# Designing a nanobody against a DUF7668 domain-containing protein

Target, a DUF7668 domain-containing protein or one domain of it: MNKIEVEKNEEEELPIPDLWRPTFKAIVNAFVQKNYELSSGINNVNPVLENTAEQIKEYIEDYGEVLIELPDETWNTSVYICYGNYWNVLIDLYTEGEGLSDLVLKAEVRENNTEYLFDIRMVYVP

Starting nanobody (VHH): DVQLVESGGGLVQPGGSLRLSCAASESVPRLTRTAWYRQGPGEQRELVAVIAREVATDYADSVKGRFTISRDNAKNMVYLLMSNLRPEDTAVYYCNRYGFEPWGQGTQVTVSS

Predicted starting complex, target first:
Amino acid sequence: MNKIEVEKNEEEELPIPDLWRPTFKAIVNAFVQKNYELSSGINNVNPVLENTAEQIKEYIEDYGEVLIELPDETWNTSVYICYGNYWNVLIDLYTEGEGLSDLVLKAEVRENNTEYLFDIRMVYVP
Amino acid sequence: DVQLVESGGGLVQPGGSLRLSCAASESVPRLTRTAWYRQGPGEQRELVAVIAREVATDYADSVKGRFTISRDNAKNMVYLLMSNLRPEDTAVYYCNRYGFEPWGQGTQVTVSS
Repeated sequence: MNKIEVEKNEEEELPIPDLWRPTFKAIVNAFVQKNYELSSGINNVNPVLENTAEQIKEYIEDYGEVLIELPDETWNTSVYICYGNYWNVLIDLYTEGEGLSDLVLKAEVRENNTEYLFDIRMVYVP
Repeated sequence: DVQLVESGGGLVQPGGSLRLSCAASESVPRLTRTAWYRQGPGEQRELVAVIAREVATDYADSVKGRFTISRDNAKNMVYLLMSNLRPEDTAVYYCNRYGFEPWGQGTQVTVSS
């Protein structure tokens, strides 16, 4: 099975590749359901460690607005950039009351043979 | 390291306009996802507007239709054009790459008659 290539451009931020979008939607849907550890598993997403899941829970639940599933608008402003052997990813999150929120999902993506592996790093307010 | 410097604030009357500027020390492609934030008296800093890549934009609901974020790659600048200003827009305005850089001093916008 041939791997679909994601651009390795270390000089520009690029829109989230179409092939990654379902994975990020699944991750955020899990957070909407308050499953911060991703306990059911999501294909190619590494486990979320307990300390990381607690950090994510705190930022989302203390935010004061209700997190919603990613709308298509996020693909307009969410970006990735290549850092040599991995991609750094920033996803703009949305809430029911605000639409575009201050919350940002930070993730890293790496190649693994013919697949991409996703590491969830944090959710934060800048 | 990239440095971001805000300017263009001032005192305006309700209904007035201002254009804020965000100057970056390095190439615009590395700053493509840039946002404006504001912090009113006694308030937490809040997101106002985002620009990604060339022209992809989004806005907080509170400023949609009144504010426009844009960039000039040749000048390595990001702008916030604020129109139909209201007293509620009074704040210190900051530009940043989502907390990636230290926050600058910001630029004060005061909307008062």

The site on the target combined loop residues Glu13, Leu14 and Pro15, helical Asn76 and Thr77, and strand residues including Val79, Leu90, Asp92, Tyr94, Leu100 and Val104, with Tyr124 and Pro126 at the chain's end. Numbering is sequential along each chain, not by an antibody scheme.

All structures and effects on binding here are computed estimates, not measurements. Each variant carried mutations in the nanobody and was compared with its parent, the best design up to that point.

## 1. R30P/Y98L

Arg30 in CDR1 only grazed the target's Glu11. Tyr98 in CDR3 lay against the target's Val104 and Pro126, and its backbone hydrogen-bonded to Tyr124.

Predicted binding was far weaker, and the variant could not be placed reliably. Leucine may have filled the space poorly, or proline may have distorted CDR1.

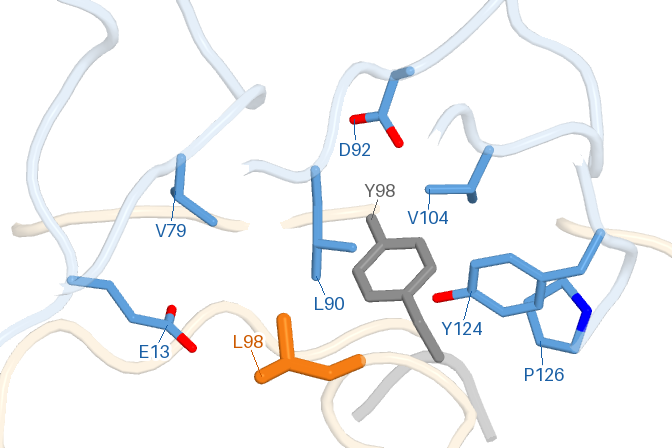
Y98L near the target's Val104, Tyr124 and Pro126, with the old side chain gray, the new one orange and target residues blue. The close-ups each come from a single predicted structure, whose polar contacts are dashed; the discussion ignores those that don't recur across predictions.

## 2. T32M/R53K

Thr32 in CDR1 hydrogen-bonded to the target's Glu13. Arg53 in CDR2 rested on the target's Leu14 and Pro15 and hydrogen-bonded to the backbone of Asn76.

The pair weakened predicted binding. Met32 touched Glu13 without a hydrogen bond, Lys53 moved to a salt bridge with the target's Glu12, and the binder's Arg33 lost contact with the target's Leu90. The new ion pair apparently did not repay these losses.

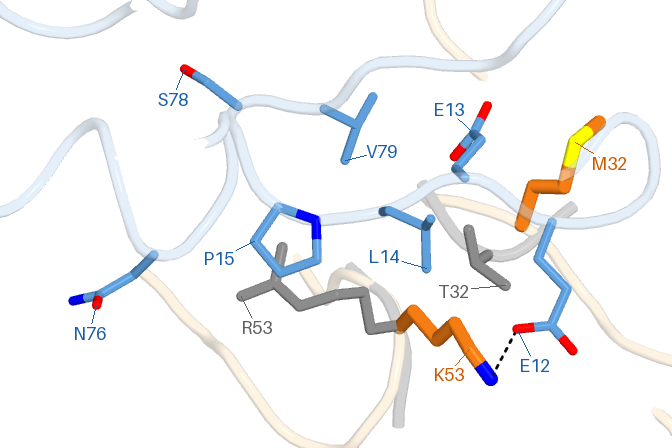
R53K and T32M beside the target's Glu12, Glu13, Leu14 and Pro15.

## 3. R33L/R53Q

Arg33 in CDR1 formed a salt bridge with the target's Asp92, lay against Val79 and Leu90, and hydrogen-bonded to Thr77's backbone, while its own backbone bonded to Glu13. The binder's Arg53 covered Leu14 and Pro15.

Predicted binding became much weaker, with no dependable pose. Leucine cannot form a salt bridge, a plausible cause, although the glutamine may also have contributed.

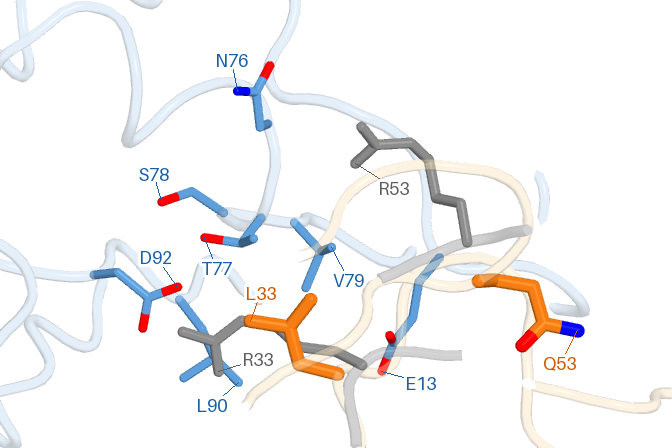
R53Q and R33L, overlaid on the parent's pose, with the target's Asn76, Val79 and Asp92.

## 4. R53S/D58N

Both mutations fell in CDR2. Arg53 reached the target's Leu14, Pro15 and Asn76, while Asp58 hydrogen-bonded to the target's Tyr94 and touched Leu100.

The result was far weaker predicted binding and an uncertain placement. Serine was probably too short to cover Leu14 and Pro15. Asparagine keeps aspartate's shape without its charge, and its share could not be separated.

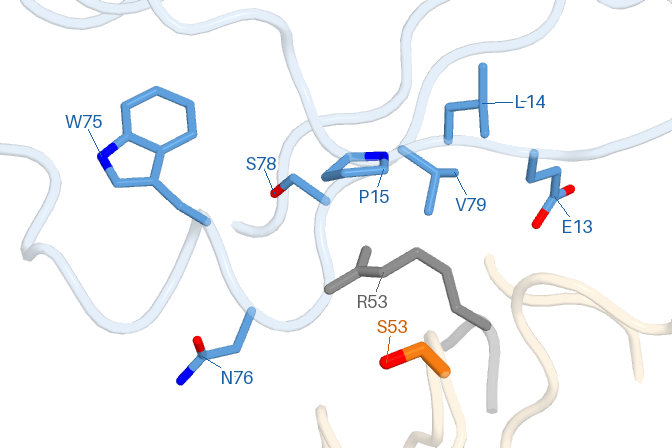
R53S, overlaid on the parent's pose, near the target's Leu14, Pro15 and Asn76.

## 5. R33Y/D58K

Arg33 paired with the target's Asp92, and the binder's Asp58 bonded to the target's Tyr94.

Binding was predicted to be much weaker, and no trustworthy complex emerged. Tyrosine removed the charge facing Asp92, and lysine put a long, flexible cation in place of a short hydrogen-bond acceptor. Either could have been responsible.

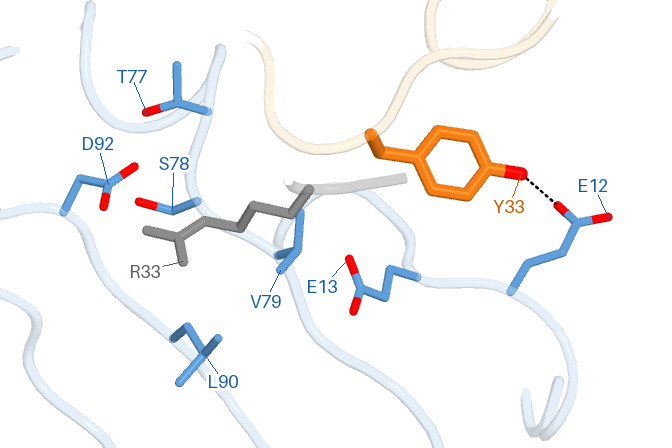
R33Y among the target's Glu13, Val79, Leu90 and Asp92.

## 6. A52S/D58Y

Ala52 in CDR2 sat against the target's Thr77, and the binder's Asp58 lay by the target's Tyr94 and Leu100.

This variant had far weaker predicted binding and no settled pose. A ring may have been too bulky at position 58, or serine's hydroxyl may have lacked a partner.

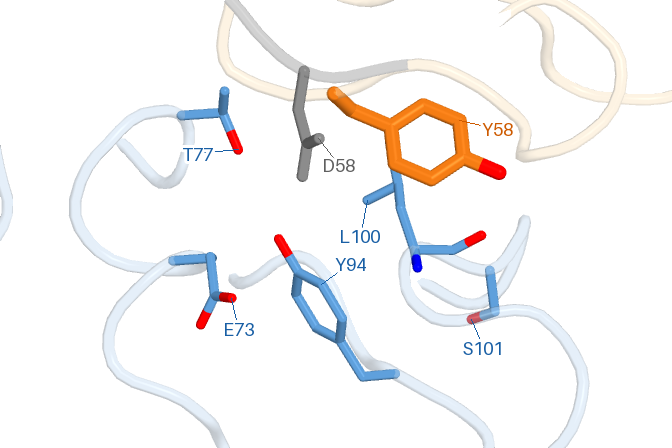
D58Y, overlaid on the parent's pose, beside the target's Tyr94 and Leu100.

## 7. A56L/F100R

Ala56 in CDR2 touched the target's Asn76. Phe100 in CDR3 had no consistent contact with the target.

Predicted binding came out far weaker, leaving the placement unresolved. Leucine may have crowded Asn76, or losing the phenylalanine may have changed CDR3's shape.

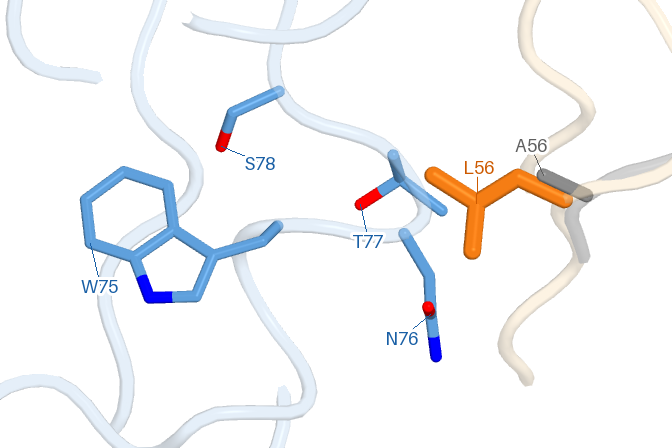
A56L, overlaid on the parent's pose, near the target's Asn76 and Thr77.

## 8. R30S/R53Y

Arg30 lay at the rim, brushing the target's Glu11. The binder's Arg53 lay over the target's Leu14 and Pro15 and bonded to Asn76's backbone.

Predicted binding was far stronger, and this variant became the parent. Ser30 made no lasting contact. Tyr53 kept Leu14 and Pro15, added the target's Val79, and hydrogen-bonded to the backbone of Ser78. The binder's Tyr98 gained the target's Val79 and Leu90, whereas Arg33 lost Leu90 and its bond to Thr77, and framework Leu47 lost a backbone bond to the target's Asp102.

A flat ring probably suited the nonpolar Leu14, Pro15 and Val79 patch better than a flexible, charged chain, though neither mutation was tried alone.

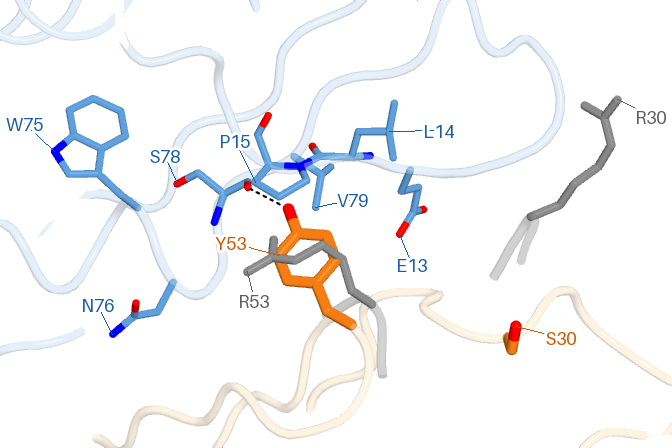
R53Y and R30S with the target's Leu14, Pro15, Ser78 and Val79.

## 9. Y53F/Y98R

Tyr53 covered the nonpolar patch and bonded to the target's Ser78. The binder's Tyr98 now contacted the target's Val79, Leu90, Asp92 and Val104, hydrogen-bonding to Asp92 and, through its backbone, to Tyr124.

Together the mutations made predicted binding much weaker. Phe53 kept the patch but not the Ser78 bond. Arg98 formed salt bridges with the target's Asp92 and Asp102 and bonded to Ser101's backbone, but abandoned the nonpolar contacts. The binder's Arg33 also lost its backbone bond to Glu13. Charge pairing seemed a poor substitute for Tyr98's packing.

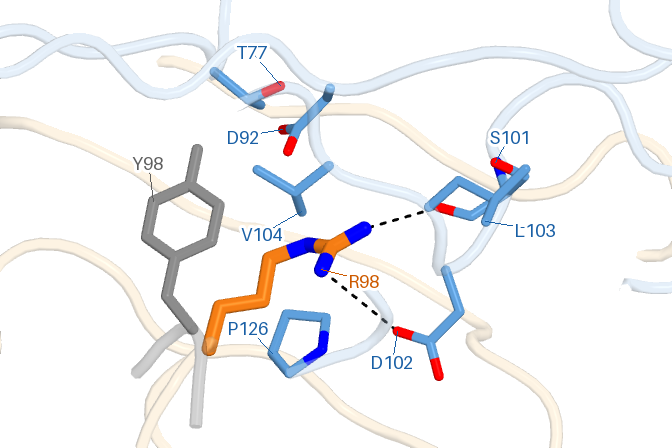
Y98R near the target's Asp92, Ser101, Asp102 and Val104.

## 10. A52P/Y98H

Ala52 touched the target's Thr77, while the binder's Tyr98 spanned the target's Val79, Leu90, Asp92 and Val104.

Far weaker predicted binding followed, without a credible pose. Histidine is smaller and more polar than tyrosine and may have covered that surface poorly. Proline could also have strained CDR2.

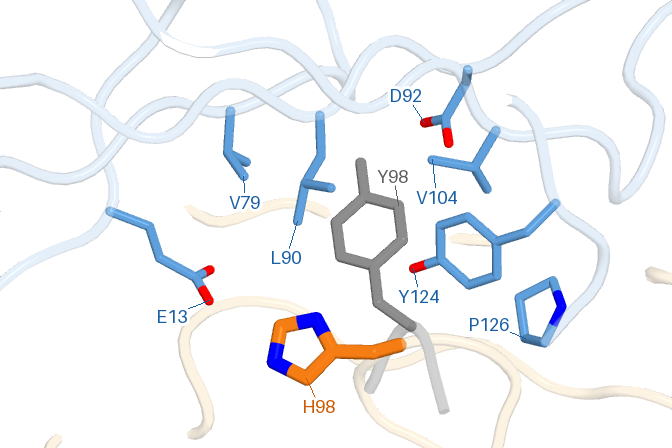
Y98H, overlaid on the parent's pose, with the target's Val79, Leu90, Asp92 and Val104.

## 11. T32R/F100Y

In this parent, Thr32 only skimmed the target's Glu13, and the binder's Phe100 rested on the target's Leu90.

Predicted binding was much weaker, and the complex was poorly defined. Arginine might have been expected to suit the nearby glutamates, and tyrosine adds only a hydroxyl, so the parent's contacts offered no clear explanation.

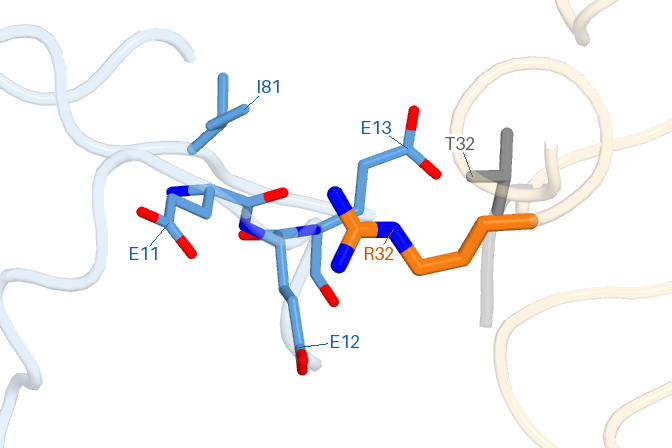
T32R, overlaid on the parent's pose, beside the target's Glu11, Glu12 and Glu13.

## 12. Y53L/G99A

Tyr53 lay on the target's Leu14, Pro15 and Val79 and bonded to Ser78. Gly99 in CDR3 lightly touched the target's Pro126.

The prediction was for far weaker binding. Leu53 reached the same patch without the Ser78 bond, and Ala99 pressed on Pro126. The binder's Tyr98 lost its packing against Asp92, and Phe100 shifted from the target's Leu90 to Tyr124. Leucine may have fitted less well than a ring, or alanine may have displaced CDR3.

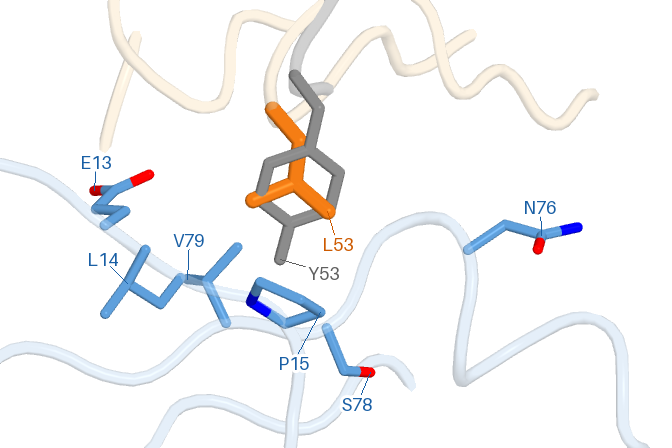
Y53L with the target's Leu14, Pro15, Ser78 and Val79.

## 13. Y59V/Y98K

Tyr59 in CDR2 had only marginal contact with the target's Leu100. The binder's Tyr98 joined nonpolar packing to a hydrogen bond with the target's Asp92.

Modelled binding was far weaker, with no reliable placement. Like arginine, lysine offered charge in place of the ring, a likely cost, although losing Tyr59 may have affected the nanobody's own structure.

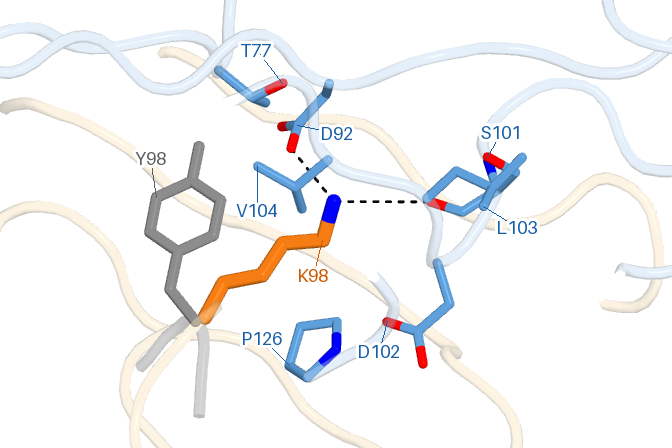
Y98K near the target's Asp92, Asp102 and Val104.

## 14. Y53F/D58N

Tyr53 covered the target's Leu14, Pro15 and Val79 and bonded to Ser78's backbone. The binder's Asp58 bonded to the target's Tyr94 and touched Leu100.

Predicted binding grew stronger, and the variant became the new parent. Phe53 retained the patch and added the target's Glu13, so the Ser78 bond appeared dispensable. Asn58 kept aspartate's contacts, and removing a negative charge may have eased repulsion from this acidic target.

Neither mutation was isolated. Both had appeared in variants with far weaker predicted binding, which suggested that their partners there, Y98R and R53S, had done the harm.

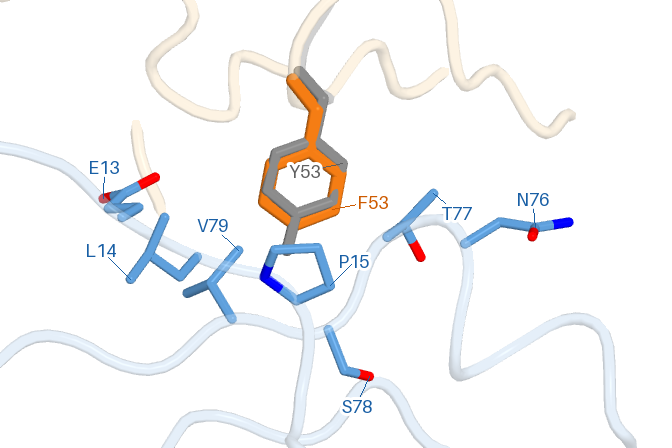
Y53F beside the target's Glu13, Leu14, Pro15 and Val79.

## 15. N58Y/F100N

Asn58 bonded to the target's Tyr94 and touched Leu100, while the binder's Phe100 lay against the target's Leu90.

This pair left predicted binding far weaker and the pose undetermined. Tyrosine may again have been too large at position 58, and a polar asparagine probably could not replace the ring against Leu90.

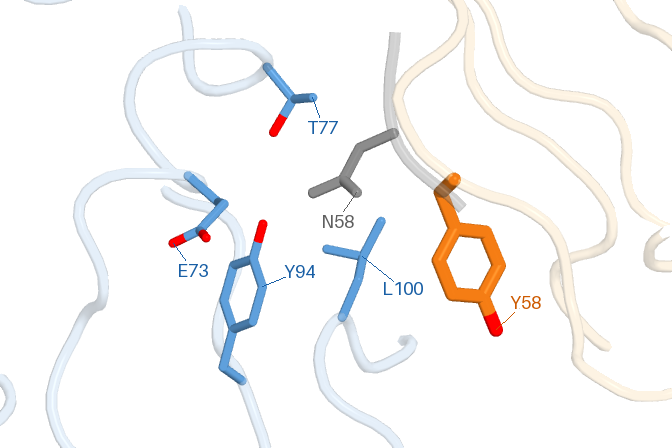
N58Y near the target's Tyr94 and Leu100.

## 16. R33G/Y98W

The binder's Arg33 and Tyr98 both engaged the target's Val79 and Asp92, with Tyr98 also reaching Leu90 and Val104.

Much weaker binding was predicted, and no convincing arrangement was found. Glycine removed the salt bridge, and tryptophan is bulkier than tyrosine and lacks its hydroxyl. Both interactions with Asp92 were probably lost at once.

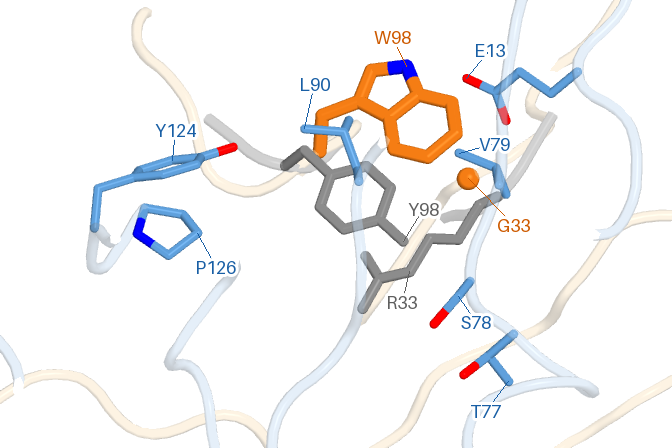
Y98W and R33G, overlaid on the parent's pose, with the target's Glu13, Val79 and Leu90.

## 17. R33Q/A52L

Arg33 formed its salt bridge with the target's Asp92, and the binder's Ala52 sat against the target's Thr77.

Predicted binding was far weaker, with the placement uncertain. Glutamine can hydrogen-bond but lacks arginine's charge and reach, while leucine may have crowded Thr77.

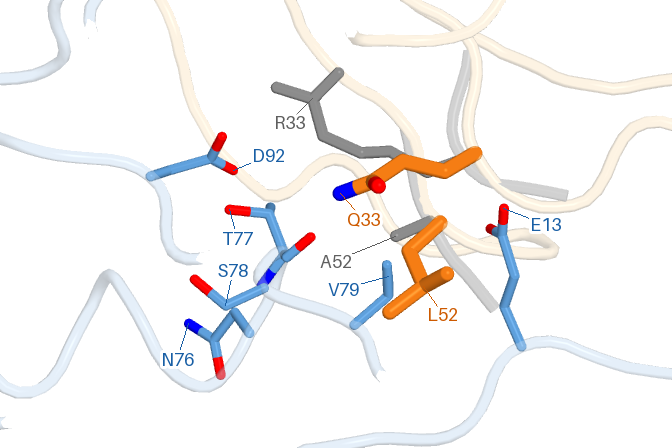
R33Q and A52L, overlaid on the parent's pose, near the target's Thr77, Val79 and Asp92.

## The best design

Variant 14 was the best overall, differing from the start by R30S/R53F/D58N. Its predicted binding was far stronger than the starting nanobody's, and its interface was modelled with confidence.

Final sequence: DVQLVESGGGLVQPGGSLRLSCAASESVPSLTRTAWYRQGPGEQRELVAVIAFEVATNYADSVKGRFTISRDNAKNMVYLLMSNLRPEDTAVYYCNRYGFEPWGQGTQVTVSS

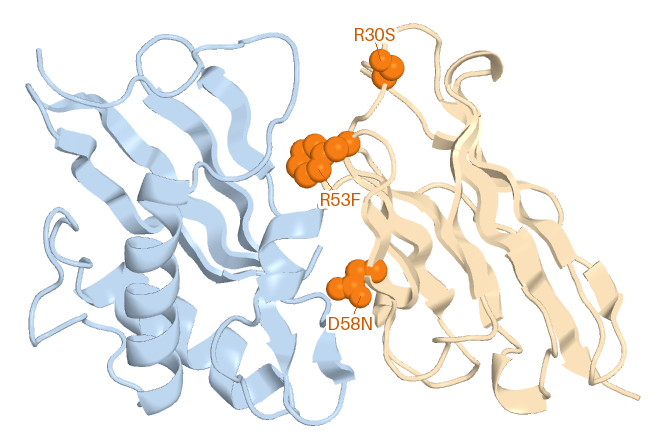
The final complex, with the target pale blue, the binder pale orange and side chains that differ from the start as orange spheres.

## What this target wants from a binder

The predictions favored an aromatic ring at binder position 53, over the target's Leu14, Pro15 and Val79. They also favored keeping the binder's Arg33 and Tyr98, which converged on the target's Asp92: arginine supplied a salt bridge, and tyrosine a hydrogen bond along with packing against Val79, Leu90 and Val104.

Around this core, the best design had small alanines at binder positions 52 and 56 against the target's Thr77 and Asn76, a compact, neutral asparagine at 58 facing Tyr94, and phenylalanine at 100 against Leu90. Framework residues completed the interface, with Leu47 along the target's Leu100 to Asp102, Asp61 at Glu98, and Arg45 and Trp103 at Pro126.

The predictions argued against replacing Arg33 or Tyr98, putting small or nonaromatic residues at 53, and adding bulk at 52, 56 or 58. Although the target is acidic, new salt bridges did not bring stronger predicted binding when packing was given up. Because mutations always came in pairs, these preferences remain inferences, best supported where several variants agreed.